Client: What is the target?

Consultant: The N-terminal domain of a GspE-type protein, associated with type II secretion, from unclassified Candidatus Melainabacteria. The site combines helical surfaces with adjoining loops.

Client: The target sequence is: MTTKKYLLGEILISLGVLTEVQLNLALKKQEEMDAQGKEHKPIGQILLEHGFISPNDLIEAIKIQTKQKEPI

My starting nanobody, numbered sequentially, is: QVQLQESGGGLVQPGGSLRLSCAASGSVSSIGKMGWYRQAPGKQREQVATIILIGFTDYADSVKGRFTISRDNAKNTVYLQMNSLKPEDTAVYYCNARYKDGALRIINSWGQGTQVTVSS

Structure prediction before any mutation:
């Protein structure tokens, strides 16, 4: 926990706005798109497009993700 | 489905301390976000502190350095340690829990509130 950096999807689950099932579906879609040579989509965009999260949910999660990168 | 029970409020002198607790009960696998909000007479409810399942916290500027939020995930219980209390902290304090239910709906459950009064 203290040394682990959480990924955006893990943060969204921890915020109570996403389930692991929903995240795995979005990750599978991302993998399929990448394997087909399509433009890489960030996982947050796929989650929004599928209606799994709201824009406000994504903003909240990104703020937390940014805090993990703050200097010592 | 999730019910919240606050405790620990009361009357305290300025500079004093109180510890609030909020126990969540009900049929849910996990509660992602828990927190404390407060409402003084004639004011809108405002966020005081929140904590998410993985331990990240967020505080209102007015309480930073004086209040500490923590949670016990095994007990679905959130705590608010309030130090260096000021008259402006006087309010009803409400516990909040955010989670997805079995129908994948985002639910915000609220407690009934506990009164905190800081007066000389």
């Amino acid at each position: 926990m203290t040394t682990k950096k959480y990924l955006l999807g893990e943060i969204l689950i921890s915020l109570g706005v996403l389930t692991e099932v929903q995240l795995n579906l979005a990750l599978k879609k991302q993998e399929e798109m990448d394997a087909q040579g399509k433009e890489h989509k960030p996982i947050g965009q796929i989650l929004l497009e599928h209606g799994f999260i709201s824009p406000n949910d994504l903003i909240e999660a990104i703020k937390i993700q940014t805090k993990q990168k703050e200097p010592i | 489905q999730v019910q919240l029970q606050e405790s620990g409020g009361g009357l305290v002198q300025p500079g004093g301390s109180l510890r609030l607790s909020c126990a969540a009960s009900g049929s849910v696998s996990s509660i992602g976000k828990m927190g404390w909000y407060r409402q003084a007479p004639g004011k809108q409810r405002e966020q005081v502190a929140t904590i998410i399942l993985i331990g990240f916290t967020d505080y209102a500027d007015s309480v930073k350095g004086r209040f500490t939020i923590s949670r016990d995930n095994a007990k679905n219980t959130v705590y608010l340690q309030m130090n260096s209390l000021k008259p402006e902290d006087t309010a009803v304090y409400y516990c909040n829990a955010r989670y997805k239910d079995g129908a994948l709906r985002i639910i915000n459950s609220w407690g009934q509130g506990t009164q905190v009064t800081v007066s000389s």

Consultant: Its CDR loops face target Ser14 through Thr19, plus Tyr6, Gln22 and the helix bearing Glu60, Ile64 and Lys67. All structures and outcomes here are computed, not measured.

Client: Is G32F+F56Y favourable for binding?

Consultant: No, it is predicted to be unfavourable, with no reliable pose. Binder Gly32 lies against target Ile13 through Gly16, where a ring may not fit.

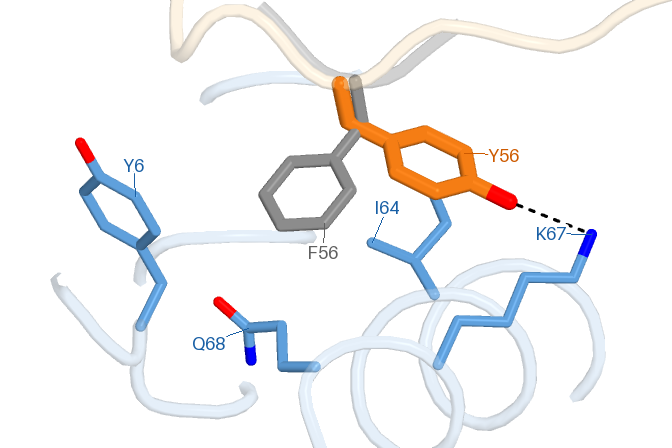
F56Y near target Tyr6, Ile64, Lys67 and Gln68, with the old side chain gray, the new orange and the target blue. Throughout, dashed lines are the polar contacts of just the one model drawn; the text counts only contacts that most of the models share.

Client: Does F56H+R98M weaken or strengthen the grip?

Consultant: It weakens the predicted grip, leaving placement uncertain. The replacements remove binder Phe56, which rests against target Tyr6, Ile64 and Gln68, and binder Arg98, which pairs with target Glu60. Either could matter.

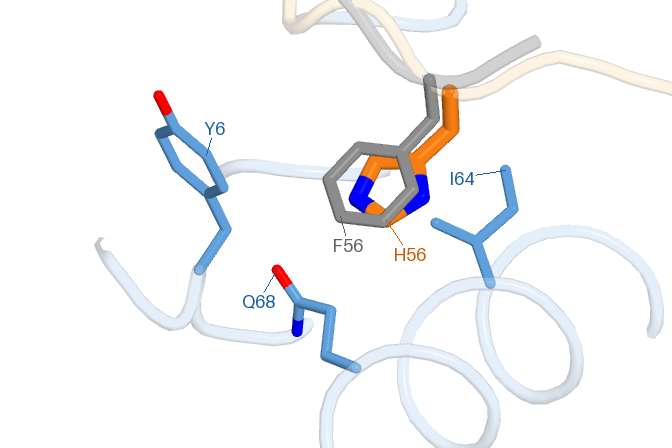
F56H beside target Tyr6, Ile64 and Gln68.

Client: Is binding with F56Y+I106T stronger or weaker?

Consultant: Stronger, as modelled, so it becomes the best design so far. Binder Tyr56 keeps target Ile64 and Gln68 but leaves Tyr6, and binder Thr106 only grazes target Val17. Binder Lys100 loses hydrogen bonds to target Gln22 and Phe52. These contacts don't explain the gain.

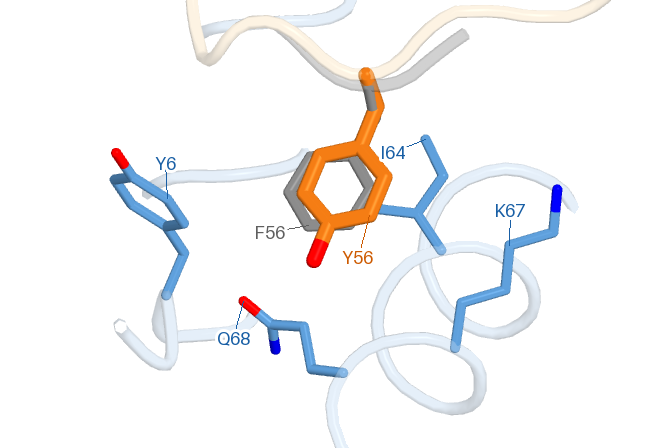
F56Y with target Tyr6, Ile64, Lys67 and Gln68.

Client: What is the net effect of G32P+I52Y?

Consultant: A large predicted loss, without a dependable pose. Proline restricts the CDR1 backbone, while tyrosine may crowd the spot where binder Ile52 meets target Ser14 and Leu15.

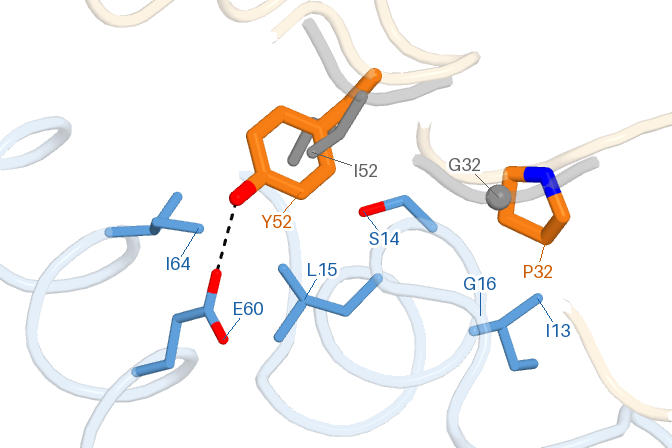
I52Y and G32P near target Ile13 through Gly16, Glu60 and Ile64.

Client: Any benefit from R98V+Y99H?

Consultant: Yes, a predicted benefit, and both carry forward. Binder Val98 sits against target Gly16, giving up arginine's salt bridge to Glu60 and hydrogen bond to Leu15. Binder His99, like the tyrosine, only brushes Gly16. Binder Lys33 gains a backbone hydrogen bond with target Leu15, so a compact residue 98 may let the backbones settle together.

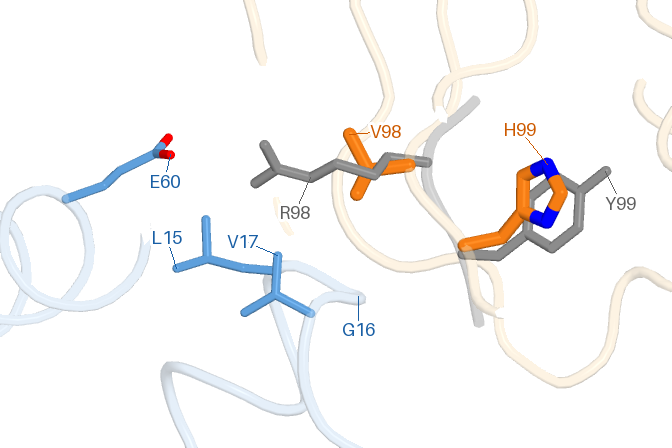
R98V and Y99H by target Leu15, Gly16, Val17 and Glu60.

Client: Which way does I52E+L53T+L104Q shift affinity?

Consultant: Predicted affinity drops sharply. Binder Gln104 adds hydrogen bonds to target Thr19 and Gln22, and binder Glu52 to target Ser14. But binder Thr53 and Ile54 lose bonding to that serine, and Glu52 puts a charge against hydrophobic target Leu15 and Ile64, which is probably costly.

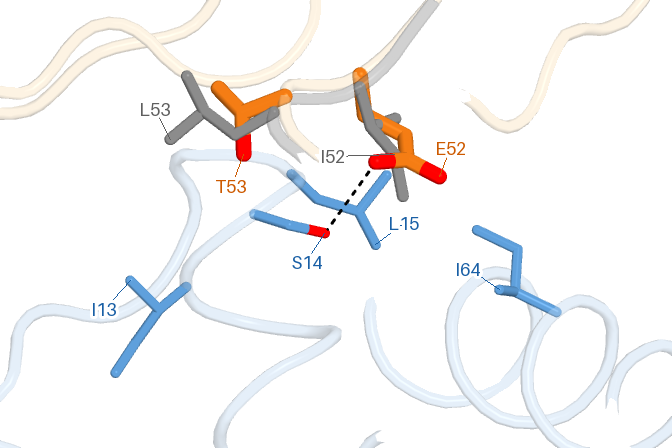
I52E and L53T beside target Ile13, Ser14, Leu15 and Ile64.

Client: Is S30T+I107V a favourable change?

Consultant: It is neutral in the prediction, so it isn't kept. Binder Ser30 only skims target Gly16, and neither new residue makes lasting contact.

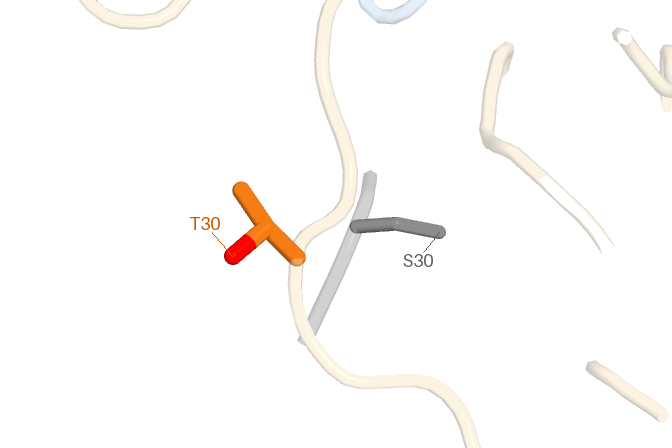
S30T, with no target residue close enough to draw.

Client: Does L53M+L104I loosen or tighten the grip?

Consultant: The modelled grip loosens. Binder Met53 keeps the backbone pairing with target Ser14 but loses another hydrogen bond to it. Binder Ile104 largely leaves target Gln22, and binder Lys100 leaves target Leu18.

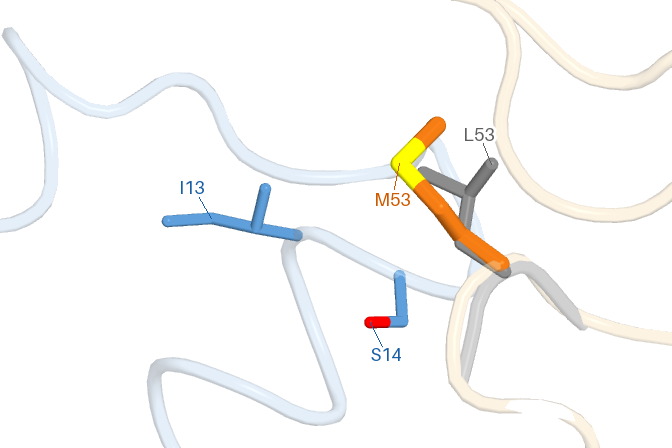
L53M next to target Ile13 and Ser14.

Client: Stronger or weaker with G32Q+T57Y?

Consultant: Much weaker, the prediction says, with no settled pose. Binder Thr57 is only marginally near target Lys67. Every variant replacing binder Gly32 has lost its pose, suggesting little room there, though each carries another replacement.

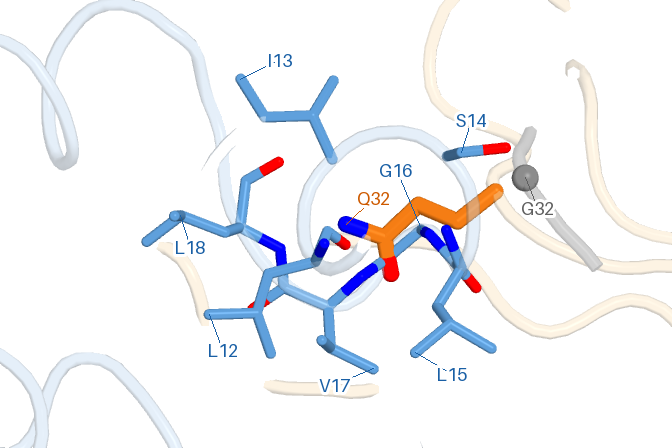
G32Q laid onto the earlier design's pose, near target Leu12 through Leu18.

Client: What does V28T+T57I+L104G do overall?

Consultant: It gives a predicted net gain and becomes the best design so far. Binder Thr28 and Ile57 make no steady contact. Binder Gly104 trades leucine's packing for a backbone hydrogen bond to target Gln22, and binder Lys100 regains the backbone of target Phe52. Glycine's flexibility may help CDR3 fit, but its share isn't isolated.

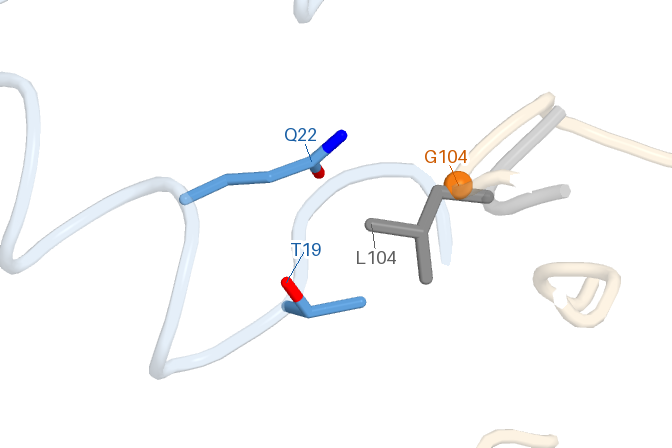
L104G near target Thr19 and Gln22.

Client: Does K33E+V98Y bring any benefit?

Consultant: None; it is a severe predicted liability, with no trustworthy pose. Binder Lys33 forms a salt bridge with target Glu60, which glutamate would probably repel. Tyrosine also adds bulk beside target Gly16.

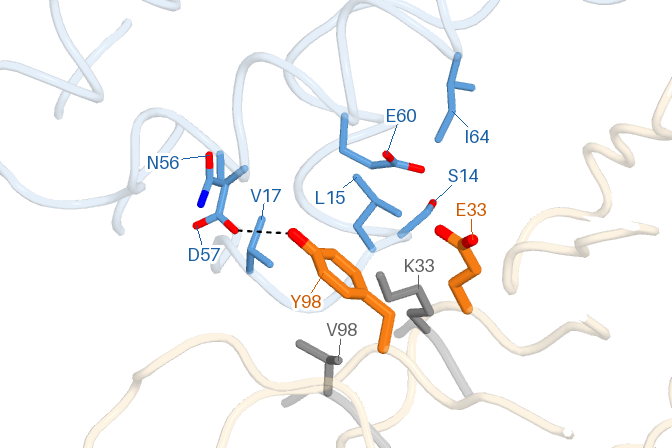
K33E and V98Y near target Leu15, Val17, Asp57 and Glu60.

Client: Where does S30Q+V98F move affinity?

Consultant: Far downward, by prediction. Binder Gln30 has no stable contact, and binder Phe98 only skims target Leu15 through Val17, whereas valine nestles against Gly16. A rigid ring seems to fit this loop poorly.

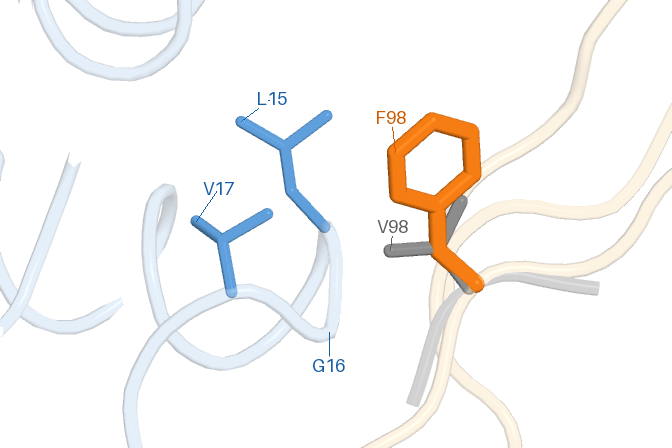
V98F by target Leu15, Gly16 and Val17.

Client: Would K33E+I52F be favourable?

Consultant: No, strongly unfavourable as computed, and the pose is unresolved. The charge facing target Glu60 is reversed again, and a ring replaces binder Ile52 against target Leu15 and Ile64. Either could be responsible.

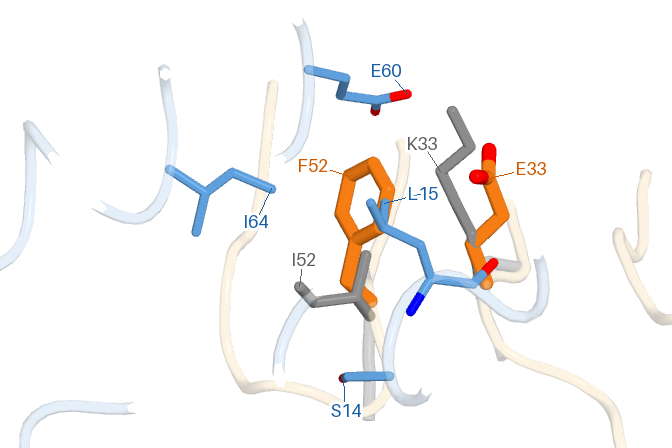
I52F and K33E laid onto the earlier design's pose, near target Ser14, Leu15, Glu60 and Ile64.

Client: How does S30T+L53K affect the grip?

Consultant: The predicted grip is essentially unchanged, and neither is kept. Binder Thr30 just brushes target Gly16 and Thr19. Binder Lys53 preserves leucine's contacts with target Ser14, plausibly because its hydrogen bonds come from the backbone.

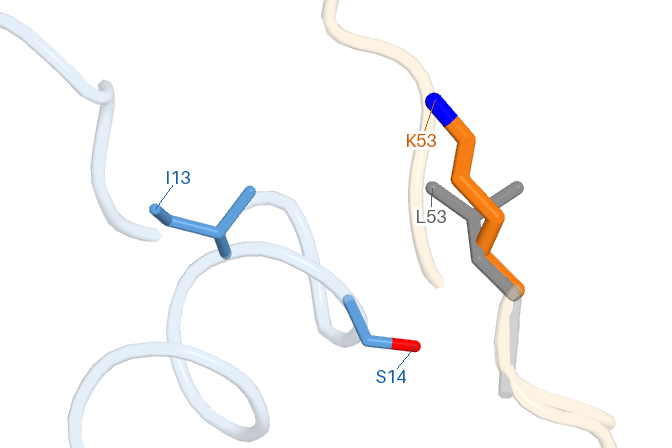
L53K beside target Ile13 and Ser14.

Client: Is L53M+K100Q stronger or weaker?

Consultant: Weaker, as modelled. Binder Met53 retains its target Ser14 contacts. Binder Gln100 bonds to the backbone of target Gly16, but loses lysine's bonds to the Val17 and Phe52 backbones and its packing against Leu18. Lysine's reach and charge probably suit those carbonyls, though Met53 may also contribute.

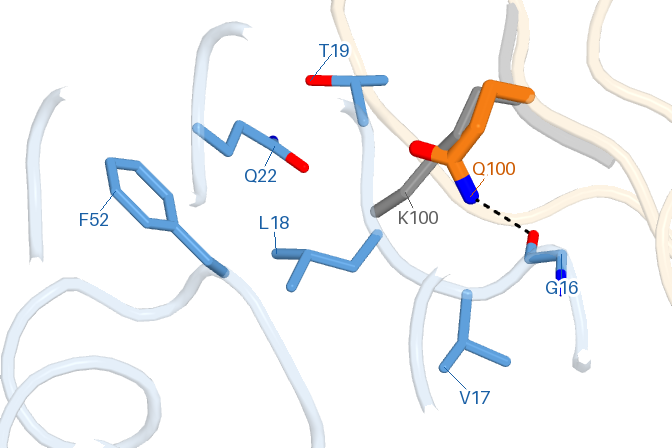
K100Q among target Gly16 through Thr19, Gln22 and Phe52.

Client: What is the net result of I52L+L53F+I54L?

Consultant: A large computed loss. These CDR2 positions keep their contacts around target Ser14, and binder Leu54 even adds target Glu10, so the contacts offer no explanation. Side-chain shape may matter.

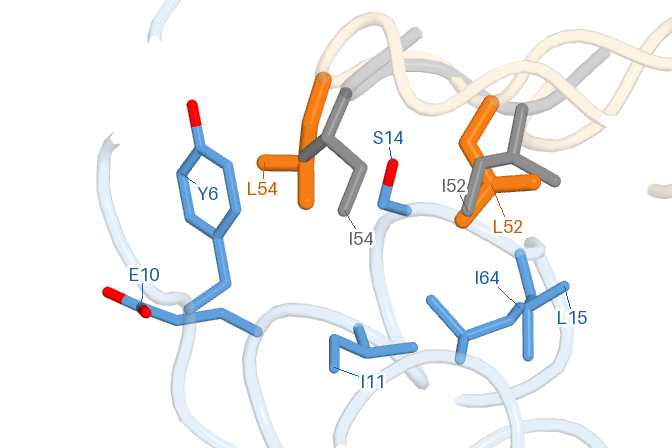
I54L and I52L near target Tyr6, Glu10, Ser14, Leu15 and Ile64.

Client: Is there a benefit from I54W+H99Y+T106F?

Consultant: No, it is a major predicted liability, with no convincing pose. Large rings replace binder Ile54, against target Tyr6 and Ser14, and binder Thr106, against target Val17, so crowding is plausible. Tyr99 merely restores the starting residue.

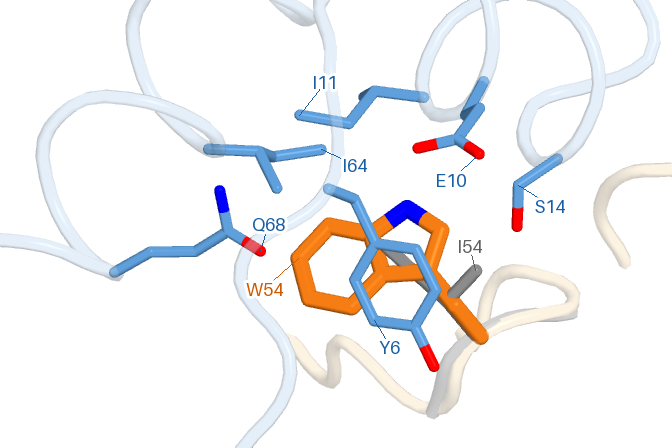
I54W laid onto the earlier design's pose, near target Tyr6, Ile11, Ser14 and Ile64.

Client: In which direction does I54Y+H99Q shift affinity?

Consultant: Downward, in the prediction. Binder Tyr54 keeps isoleucine's contacts, adding target Ile11 and a hydrogen bond to Gln68. Binder Gln99 still only grazes target Gly16, with which binder Lys100 gains a backbone bond. The added contacts leave the loss unexplained.

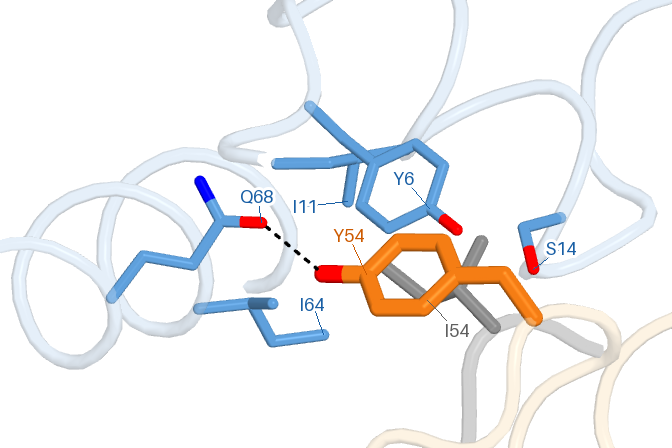
I54Y with target Tyr6, Ile11, Ser14, Ile64 and Gln68.

Client: Which design is best overall?

Consultant: The one carrying V28T+F56Y+T57I+R98V+Y99H+L104G+I106T. It is predicted to bind far better than the start, with moderate confidence in its interface.

Its sequence is: QVQLQESGGGLVQPGGSLRLSCAASGSTSSIGKMGWYRQAPGKQREQVATIILIGYIDYADSVKGRFTISRDNAKNTVYLQMNSLKPEDTAVYYCNAVHKDGAGRTINSWGQGTQVTVSS

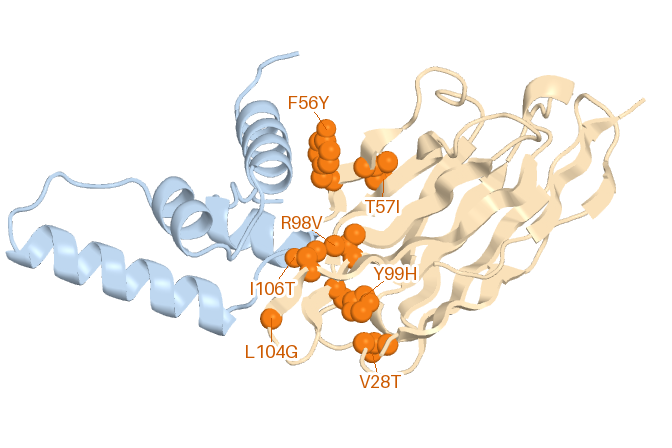
The final complex, target pale blue and binder pale orange, with side chains that differ from the start as orange spheres.

Client: What does this target want from a binder?

Consultant: The predictions favor a close fit along target Ser14 through Thr19, anchored by backbone hydrogen bonds from binder positions 33, 53 and 54. In CDR1, they favor Gly32, and positive Lys33 opposite target Glu60. In CDR2, they favor branched, hydrophobic Ile52 and Ile54, leucine or lysine at 53, and Tyr56 against target Ile64 and Lys67. In CDR3, they favor compact Val98 at target Gly16, long Lys100 reaching the target Val17 and Phe52 backbones, flexible Gly104 by target Gln22, and small Thr106 on target Val17.

They disfavor replacing binder Gly32, acids at binder 33 or 52, and rings at binder 52 through 54 or 98. Since the replacements come in groups, these preferences are inferences, and extra contacts alone don't ensure better predicted binding.